Target, the Mu-like prophage protein gp16 from Insolitispirillum peregrinum (possibly a single domain): MTMDRAKAMRQIHALRRKITGLDDDTAWRALLARHGSDSLRAMTDAQIGTVARTLSGMVPRTNTSTATRAQLAKLSALGRAKGWGADGDVLADPAMLAFVRRTAHVDHPRWLTVRQASDCITGLERWQT

Starting minibinder, 81 residues: SNVNPADLATMSDDEAEAAMKEFMEYYRYLKRKGDTGPPAQELLAKYKEALPIVKARGPDFERFAINLEIYIAMVEQLIAQ

This is the structural model for those sequences.
Amino acid sequence: MTMDRAKAMRQIHALRRKITGLDDDTAWRALLARHGSDSLRAMTDAQIGTVARTLSGMVPRTNTSTATRAQLAKLSALGRAKGWGADGDVLADPAMLAFVRRTAHVDHPRWLTVRQASDCITGLERWQT
Amino acid sequence: SNVNPADLATMSDDEAEAAMKEFMEYYRYLKRKGDTGPPAQELLAKYKEALPIVKARGPDFERFAINLEIYIAMVEQLIAQ
């Protein structure tokens, strides 16, 4: 499939504006150099595609994707290992709610995003020492 | 800069995003002053300490590892000029 380079470059510059620090020309050139050249115009189609994918992954996440069932199940299992959930609902245990508020700044695990749930799982795993 | 690199091991996604912003703001401050001495070296050391900590967090923190690699190259150029 033939790449539309002009469209891809417009997309790349739009993504650049959404990422902290890339307005600095030195930072921008350093990012591009990771992909084979410090100039977009000198890049192959494959290199441009990789830059676009890298930039898309760097845009700060919005709260648009809720935690998966697997993430909530994992969080529940970790809470049960800490002895939480005496009344049967680990994710509503006051200790779990306090942890989630402290870690992700939301009031209940059901409001966690995928990213926030990952942070909570990691934090609780490290607490298990 | 007030960011302690060790804290990146336990930061939330939002906290890590704020830390990247603070790292960039301090770099801009040093660049404006033309300060390539001990404060710039200290900043570079913080980035280099932070990088493996962020990489150990796995794929969910990969974007912060990319940020730090870029920031390392950026500060190295500041020091070298």

The site centred on a target loop (Ile19 to Asp24), the following helix (Thr26 to Arg34), and a patch around Met58 and Pro60. Binder helix 2 faced the loop and Pro60, while helix 4 lay against the target helix and Met58. All structures were predicted, and every statement about binding rests on computed assessment of their interfaces rather than on measurement. Each trial was compared with the reference, the best design up to that point.

In trial 1, E17A gave a large predicted loss. Binder Glu17, in helix 2, had rested against target Pro60, and the variant could not be placed reliably. Alanine probably lacked the reach to fill this position.

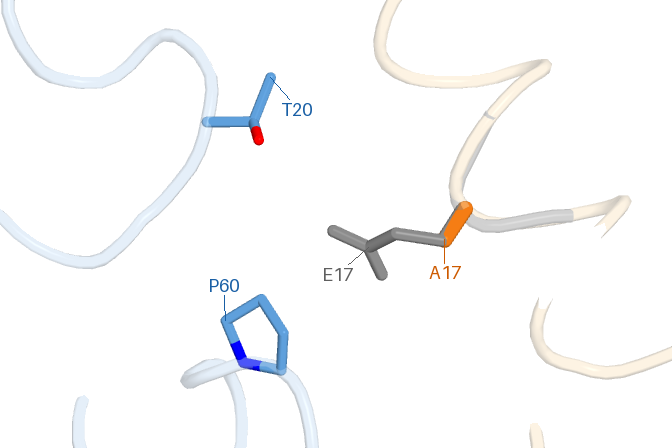
E17A overlaid on the earlier pose near target Thr20 and Pro60, with the old side chain gray, the new one orange and target residues blue. Here and below, any dashes link polar atoms that lie close in one sampled model; some don't hold up in repeat predictions, and the text doesn't count them.

M74V, in trial 2, was predicted to bind better and became the reference. Valine kept methionine's helix 4 contacts with target Thr26 and Ala27. Binder Tyr27 also came against target Asp24, and binder Asp13 gained a backbone hydrogen bond to target Ser118. The more compact side chain may have let the helices settle closer.

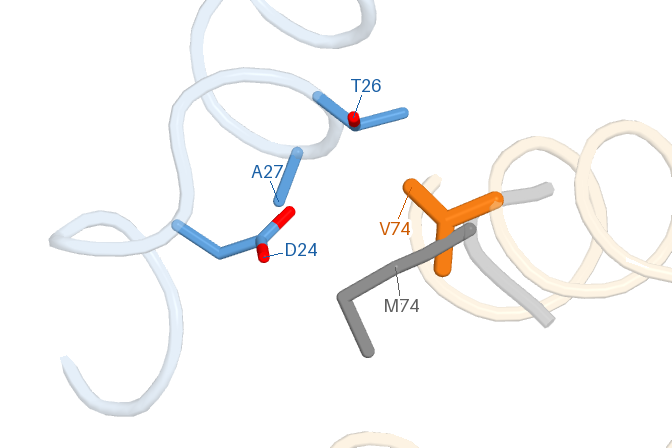
M74V with target Asp24, Thr26 and Ala27.

Predicted affinity was far lower with E25Q in trial 3. Binder Glu25, in helix 2, had no consistent target partner, yet removing its charge left the binding mode uncertain. The contacts did not explain this.

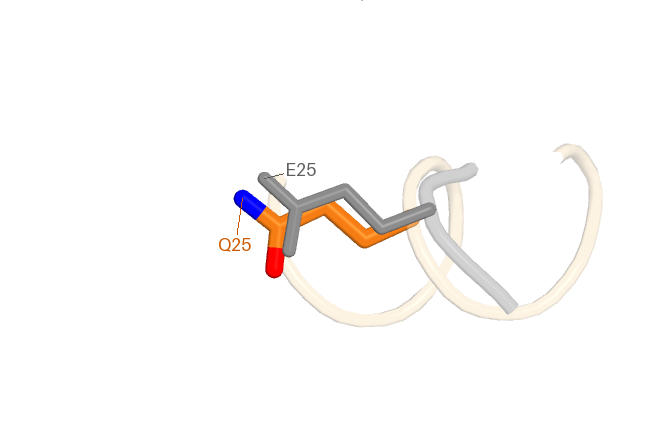
E25Q overlaid on the earlier pose, with no target residue close enough to draw.

Trial 4, S12P, was predicted to weaken binding. Binder Ser12, in the loop before helix 2, had grazed target Ser118, Asp119 and Thr122, whereas proline made no lasting contact. Nearby polar links from binder Asp13, Asp14 and Glu17 to target Ser118, Arg115 and Thr20, respectively, also disappeared, suggesting that the rigid ring had shifted this segment.

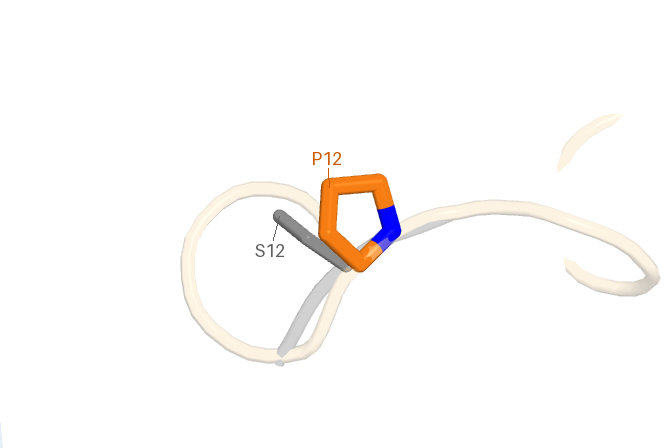
S12P, with the old binder overlaid on the new pose and no target residue close enough to draw.

R28Y, in trial 5, was predicted to destabilize the complex severely. Binder Arg28, in helix 2, had formed a salt bridge with target Asp23, and no dependable arrangement emerged with tyrosine. The bulky ring may have fitted poorly against the target loop.

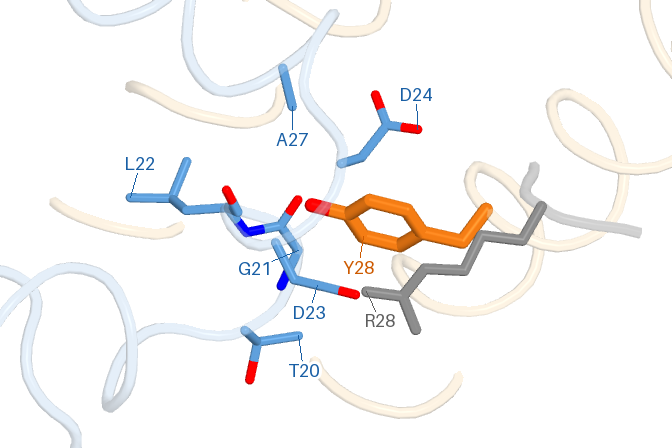
R28Y overlaid on the earlier pose beside target Thr20 to Asp24 and Ala27.

Trial 6 combined M24H/I70E and produced a large predicted loss. The binder docked differently, with its residue 24 touching target Thr20 instead of Gly21 and Asp24. Binder Ile70 had covered target Ala27 and Leu31, whereas Glu70 lay near target Asp24. Lost nonpolar contact and charge repulsion were plausible causes, though neither mutation was tested alone.

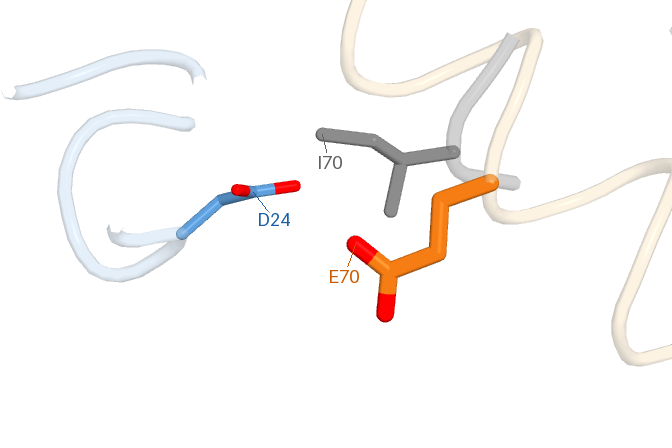
I70E near target Asp24, with the old binder overlaid on the new pose.

With E69D/I70A, trial 7 was predicted to bind far worse. Its docking was uncertain. Both mutations shortened helix 4 side chains, which probably compromised the salt bridge from binder Glu69 to target Arg34, the cover over target Ala27 and Leu31, or both.

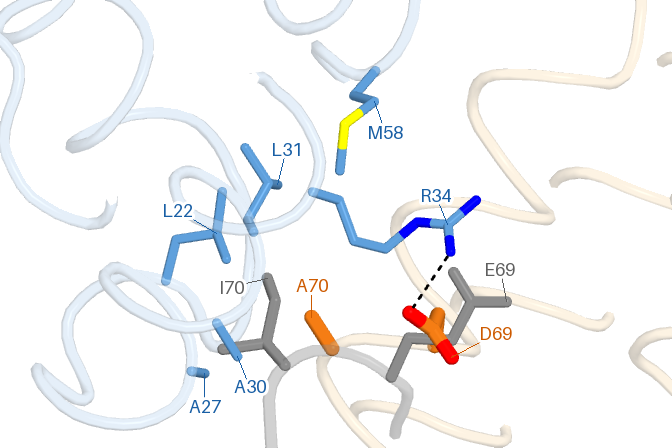
E69D/I70A with target Leu22, Ala27, Ala30, Leu31, Arg34 and Met58.

In trial 8, Y27F lowered predicted affinity sharply. Binder Tyr27, in helix 2, had leaned on target Asp24, which phenylalanine only brushed, and the bond from binder Asp13 to target Ser118 was lost. The hydroxyl may have suited this acidic neighbour better than a bare ring.

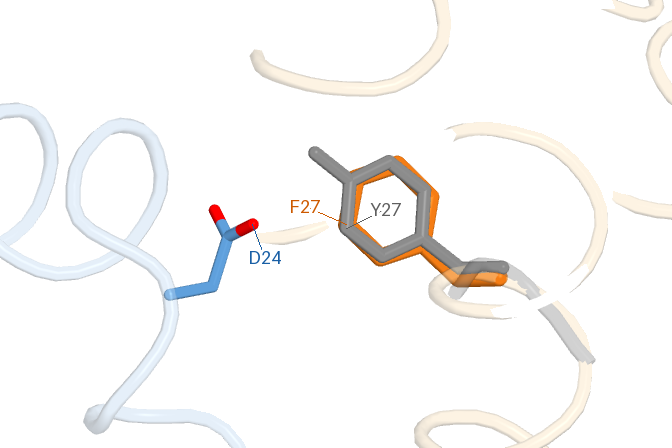
Y27F near target Asp24, with the old binder overlaid on the new pose.

A large predicted loss followed M11F/E17R in trial 9. Binder Met11, in a loop, had only skimmed target Thr122, while Glu17 had hydrogen-bonded to target Thr20 and touched Pro60. The variant had no well-defined placement. Losing glutamate was the likelier cause, given E17A, but M11F could have contributed.

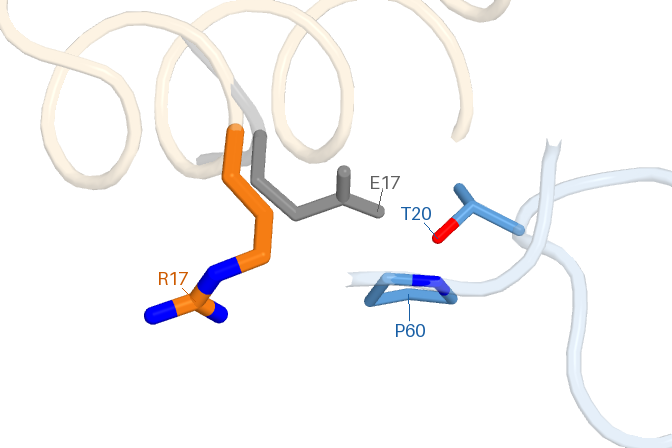
E17R overlaid on the earlier pose near target Thr20 and Pro60.

Y71T, in trial 10, was predicted to weaken binding greatly. Binder Tyr71, in helix 4, had hydrogen-bonded to the backbone of target Thr20, but threonine made no persistent contact. Binder Glu17 and Lys21 also lost target Thr20, and binder Tyr27 lost target Asp24, so the ring may have supported neighbouring contacts.

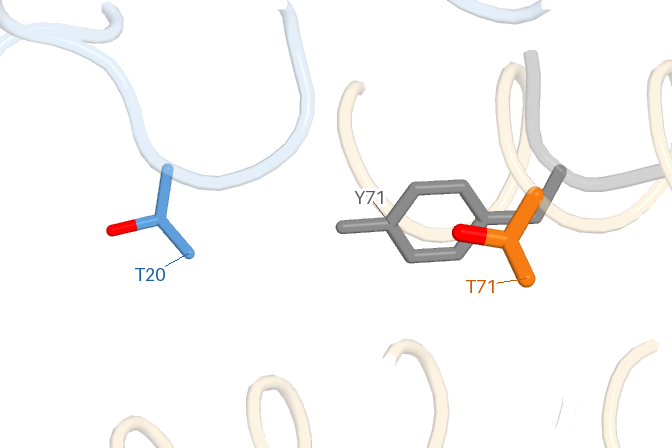
Y71T with target Thr20.

Trial 11, I66V, was predicted to bind worse. Valine still met target Met58 from helix 4, but binder Asp13 and Asp14 lost their links to target Ser118 and Arg115. Removing a methyl group may have altered how the binder sat.

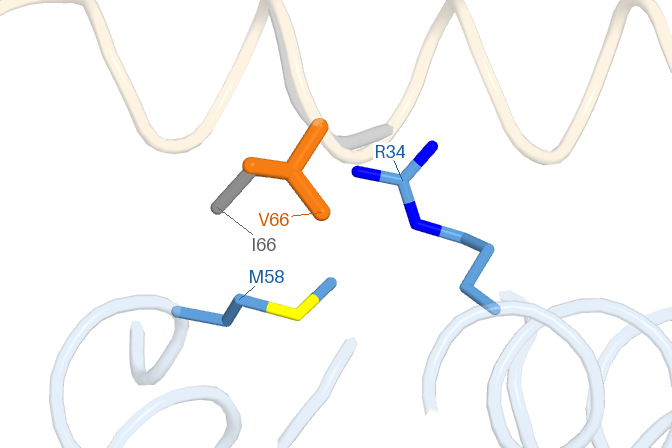
I66V near target Arg34 and Met58, with the old binder overlaid on the new pose.

For K21Y, in trial 12, predicted affinity was much lower. Binder Lys21, in helix 2, had lain along target Thr20, and the variant's position was unresolved. A rigid ring was perhaps harder to accommodate than a flexible chain.

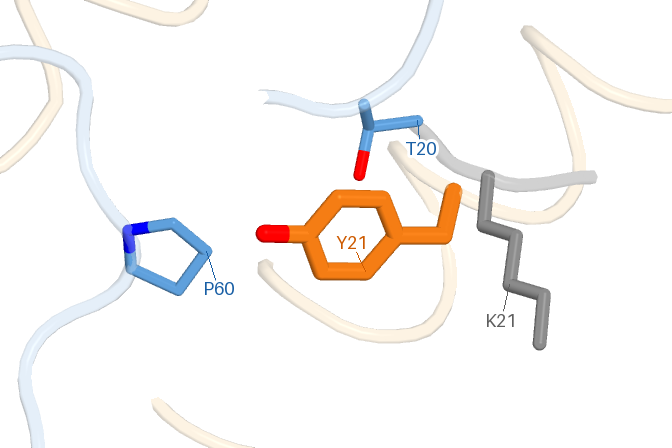
K21Y overlaid on the earlier pose near target Thr20 and Pro60.

Trial 13, Y47L/Y71F, gave a predicted gain, and both mutations entered the reference. Binder position 47, in helix 3, had no regular target contact before or after. Binder Phe71 gave up the hydrogen bond to target Thr20 and lightly touched Thr20 and Gly21, while a salt bridge from binder Asp60 to target Arg61 vanished. These contacts did not explain the gain, and neither mutation could be credited alone. Comparison with Y71T suggested that the ring mattered more than its hydroxyl.

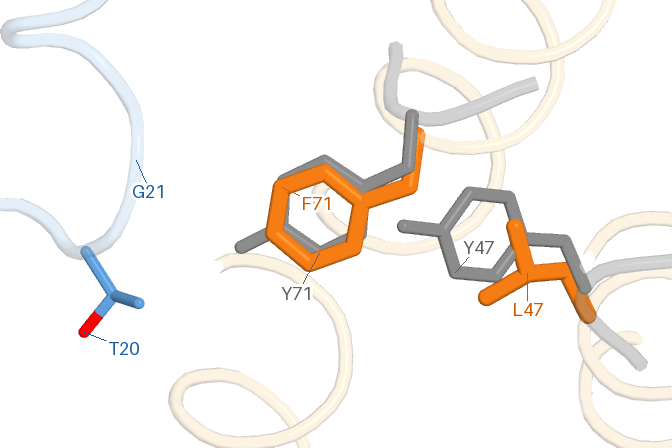
Y47L/Y71F with target Thr20 and Gly21.

N67L, in trial 14, was predicted to strengthen binding and was carried forward. Binder Asn67, in helix 4, had hydrogen-bonded to the backbone of target Thr20. Leucine instead nestled against target Met58, alongside binder Ile66. The added hydrophobic contact apparently outweighed both the lost bond and the separation of binder Met24 from target Asp24.

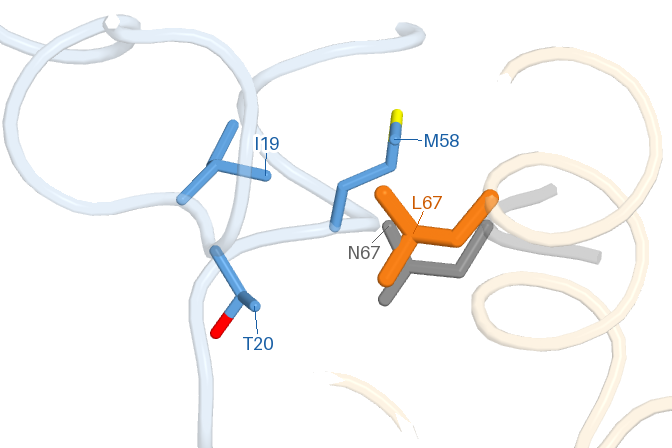
N67L with target Ile19, Thr20 and Met58.

In trial 15, R63I brought a large predicted loss. Binder Arg63, in helix 4, had spanned target Met58 and Pro60, whereas isoleucine reached only Met58. Side-chain length seemed to matter more here than hydrophobicity.

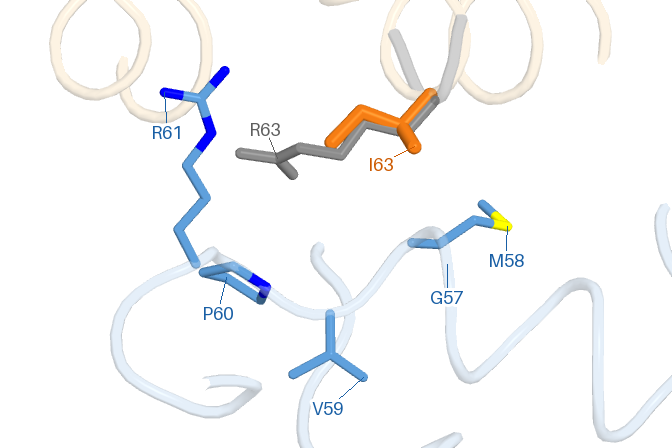
R63I with target Gly57, Met58, Val59, Pro60 and Arg61.

Predicted affinity was essentially unchanged by A73I in trial 16, and the reference was retained. Isoleucine turned a glancing helix 4 contact with target Ala30 into a fuller one, and binder Met24 regained target Asp24. The extra contact brought no evident benefit.

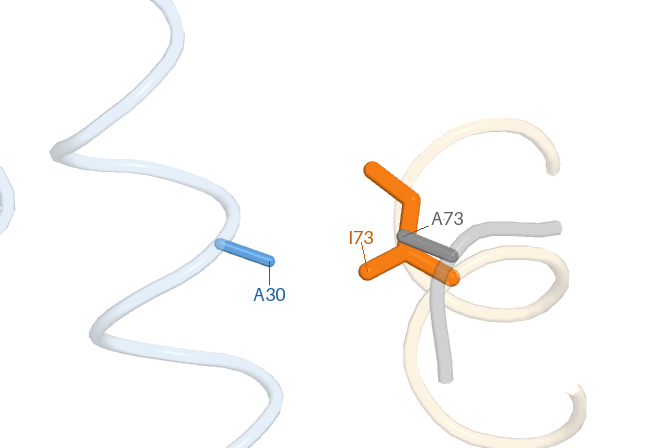
A73I with target Ala30.

Trial 17, R28M/K31H, left predicted binding about the same and was not adopted. Binder Arg28 and Lys31, in helix 2, had formed salt bridges with target Asp23 and Asp24, and neither replacement engaged the target consistently. These bridges appeared dispensable in this reference, perhaps because exposed charges are already well solvated. The R28Y result thus more likely reflected the ring than the missing charge.

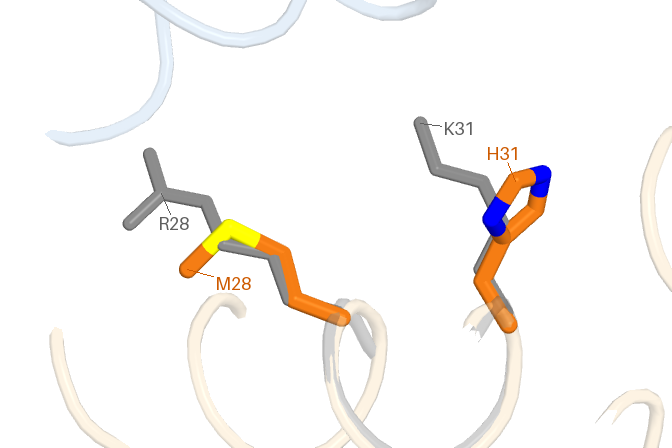
R28M/K31H, with the old binder overlaid on the new pose and no target residue close enough to draw.

The best design, from trial 14, carried Y47L/N67L/Y71F/M74V. It was predicted to bind far better than the starting design, through a confidently modelled interface.

Final sequence: SNVNPADLATMSDDEAEAAMKEFMEYYRYLKRKGDTGPPAQELLAKLKEALPIVKARGPDFERFAILLEIFIAVVEQLIAQ

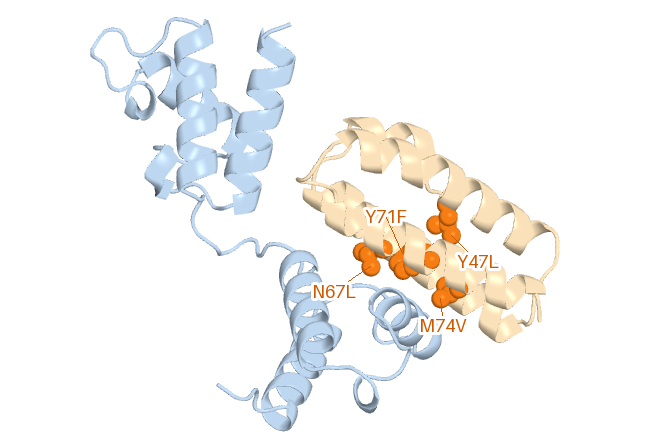
The final complex, with the target pale blue, the binder pale orange and side chains differing from the start shown as orange spheres.

Overall, the predictions favored a largely nonpolar face on binder helix 4, with Ile66 and Leu67 against target Met58, Ile70 over target Ala27 and Leu31, and a compact Val74 at target Thr26 and Ala27. They also favored an aromatic ring at binder position 71, a long Arg63 reaching target Pro60, and retention of Glu69 opposite target Arg34, although that residue was never changed alone. On binder helix 2, they favored Glu17 and Lys21 at target Thr20, Tyr27 near target Asp24 and, for unclear reasons, Glu25. The salt bridges to target Asp23 and Asp24 appeared optional. The predictions disfavored proline at binder position 12, tyrosine at 21 or 28, shorter side chains at 17, 63 or 66, threonine at 71, and the paired mutations that made position 70 small or acidic.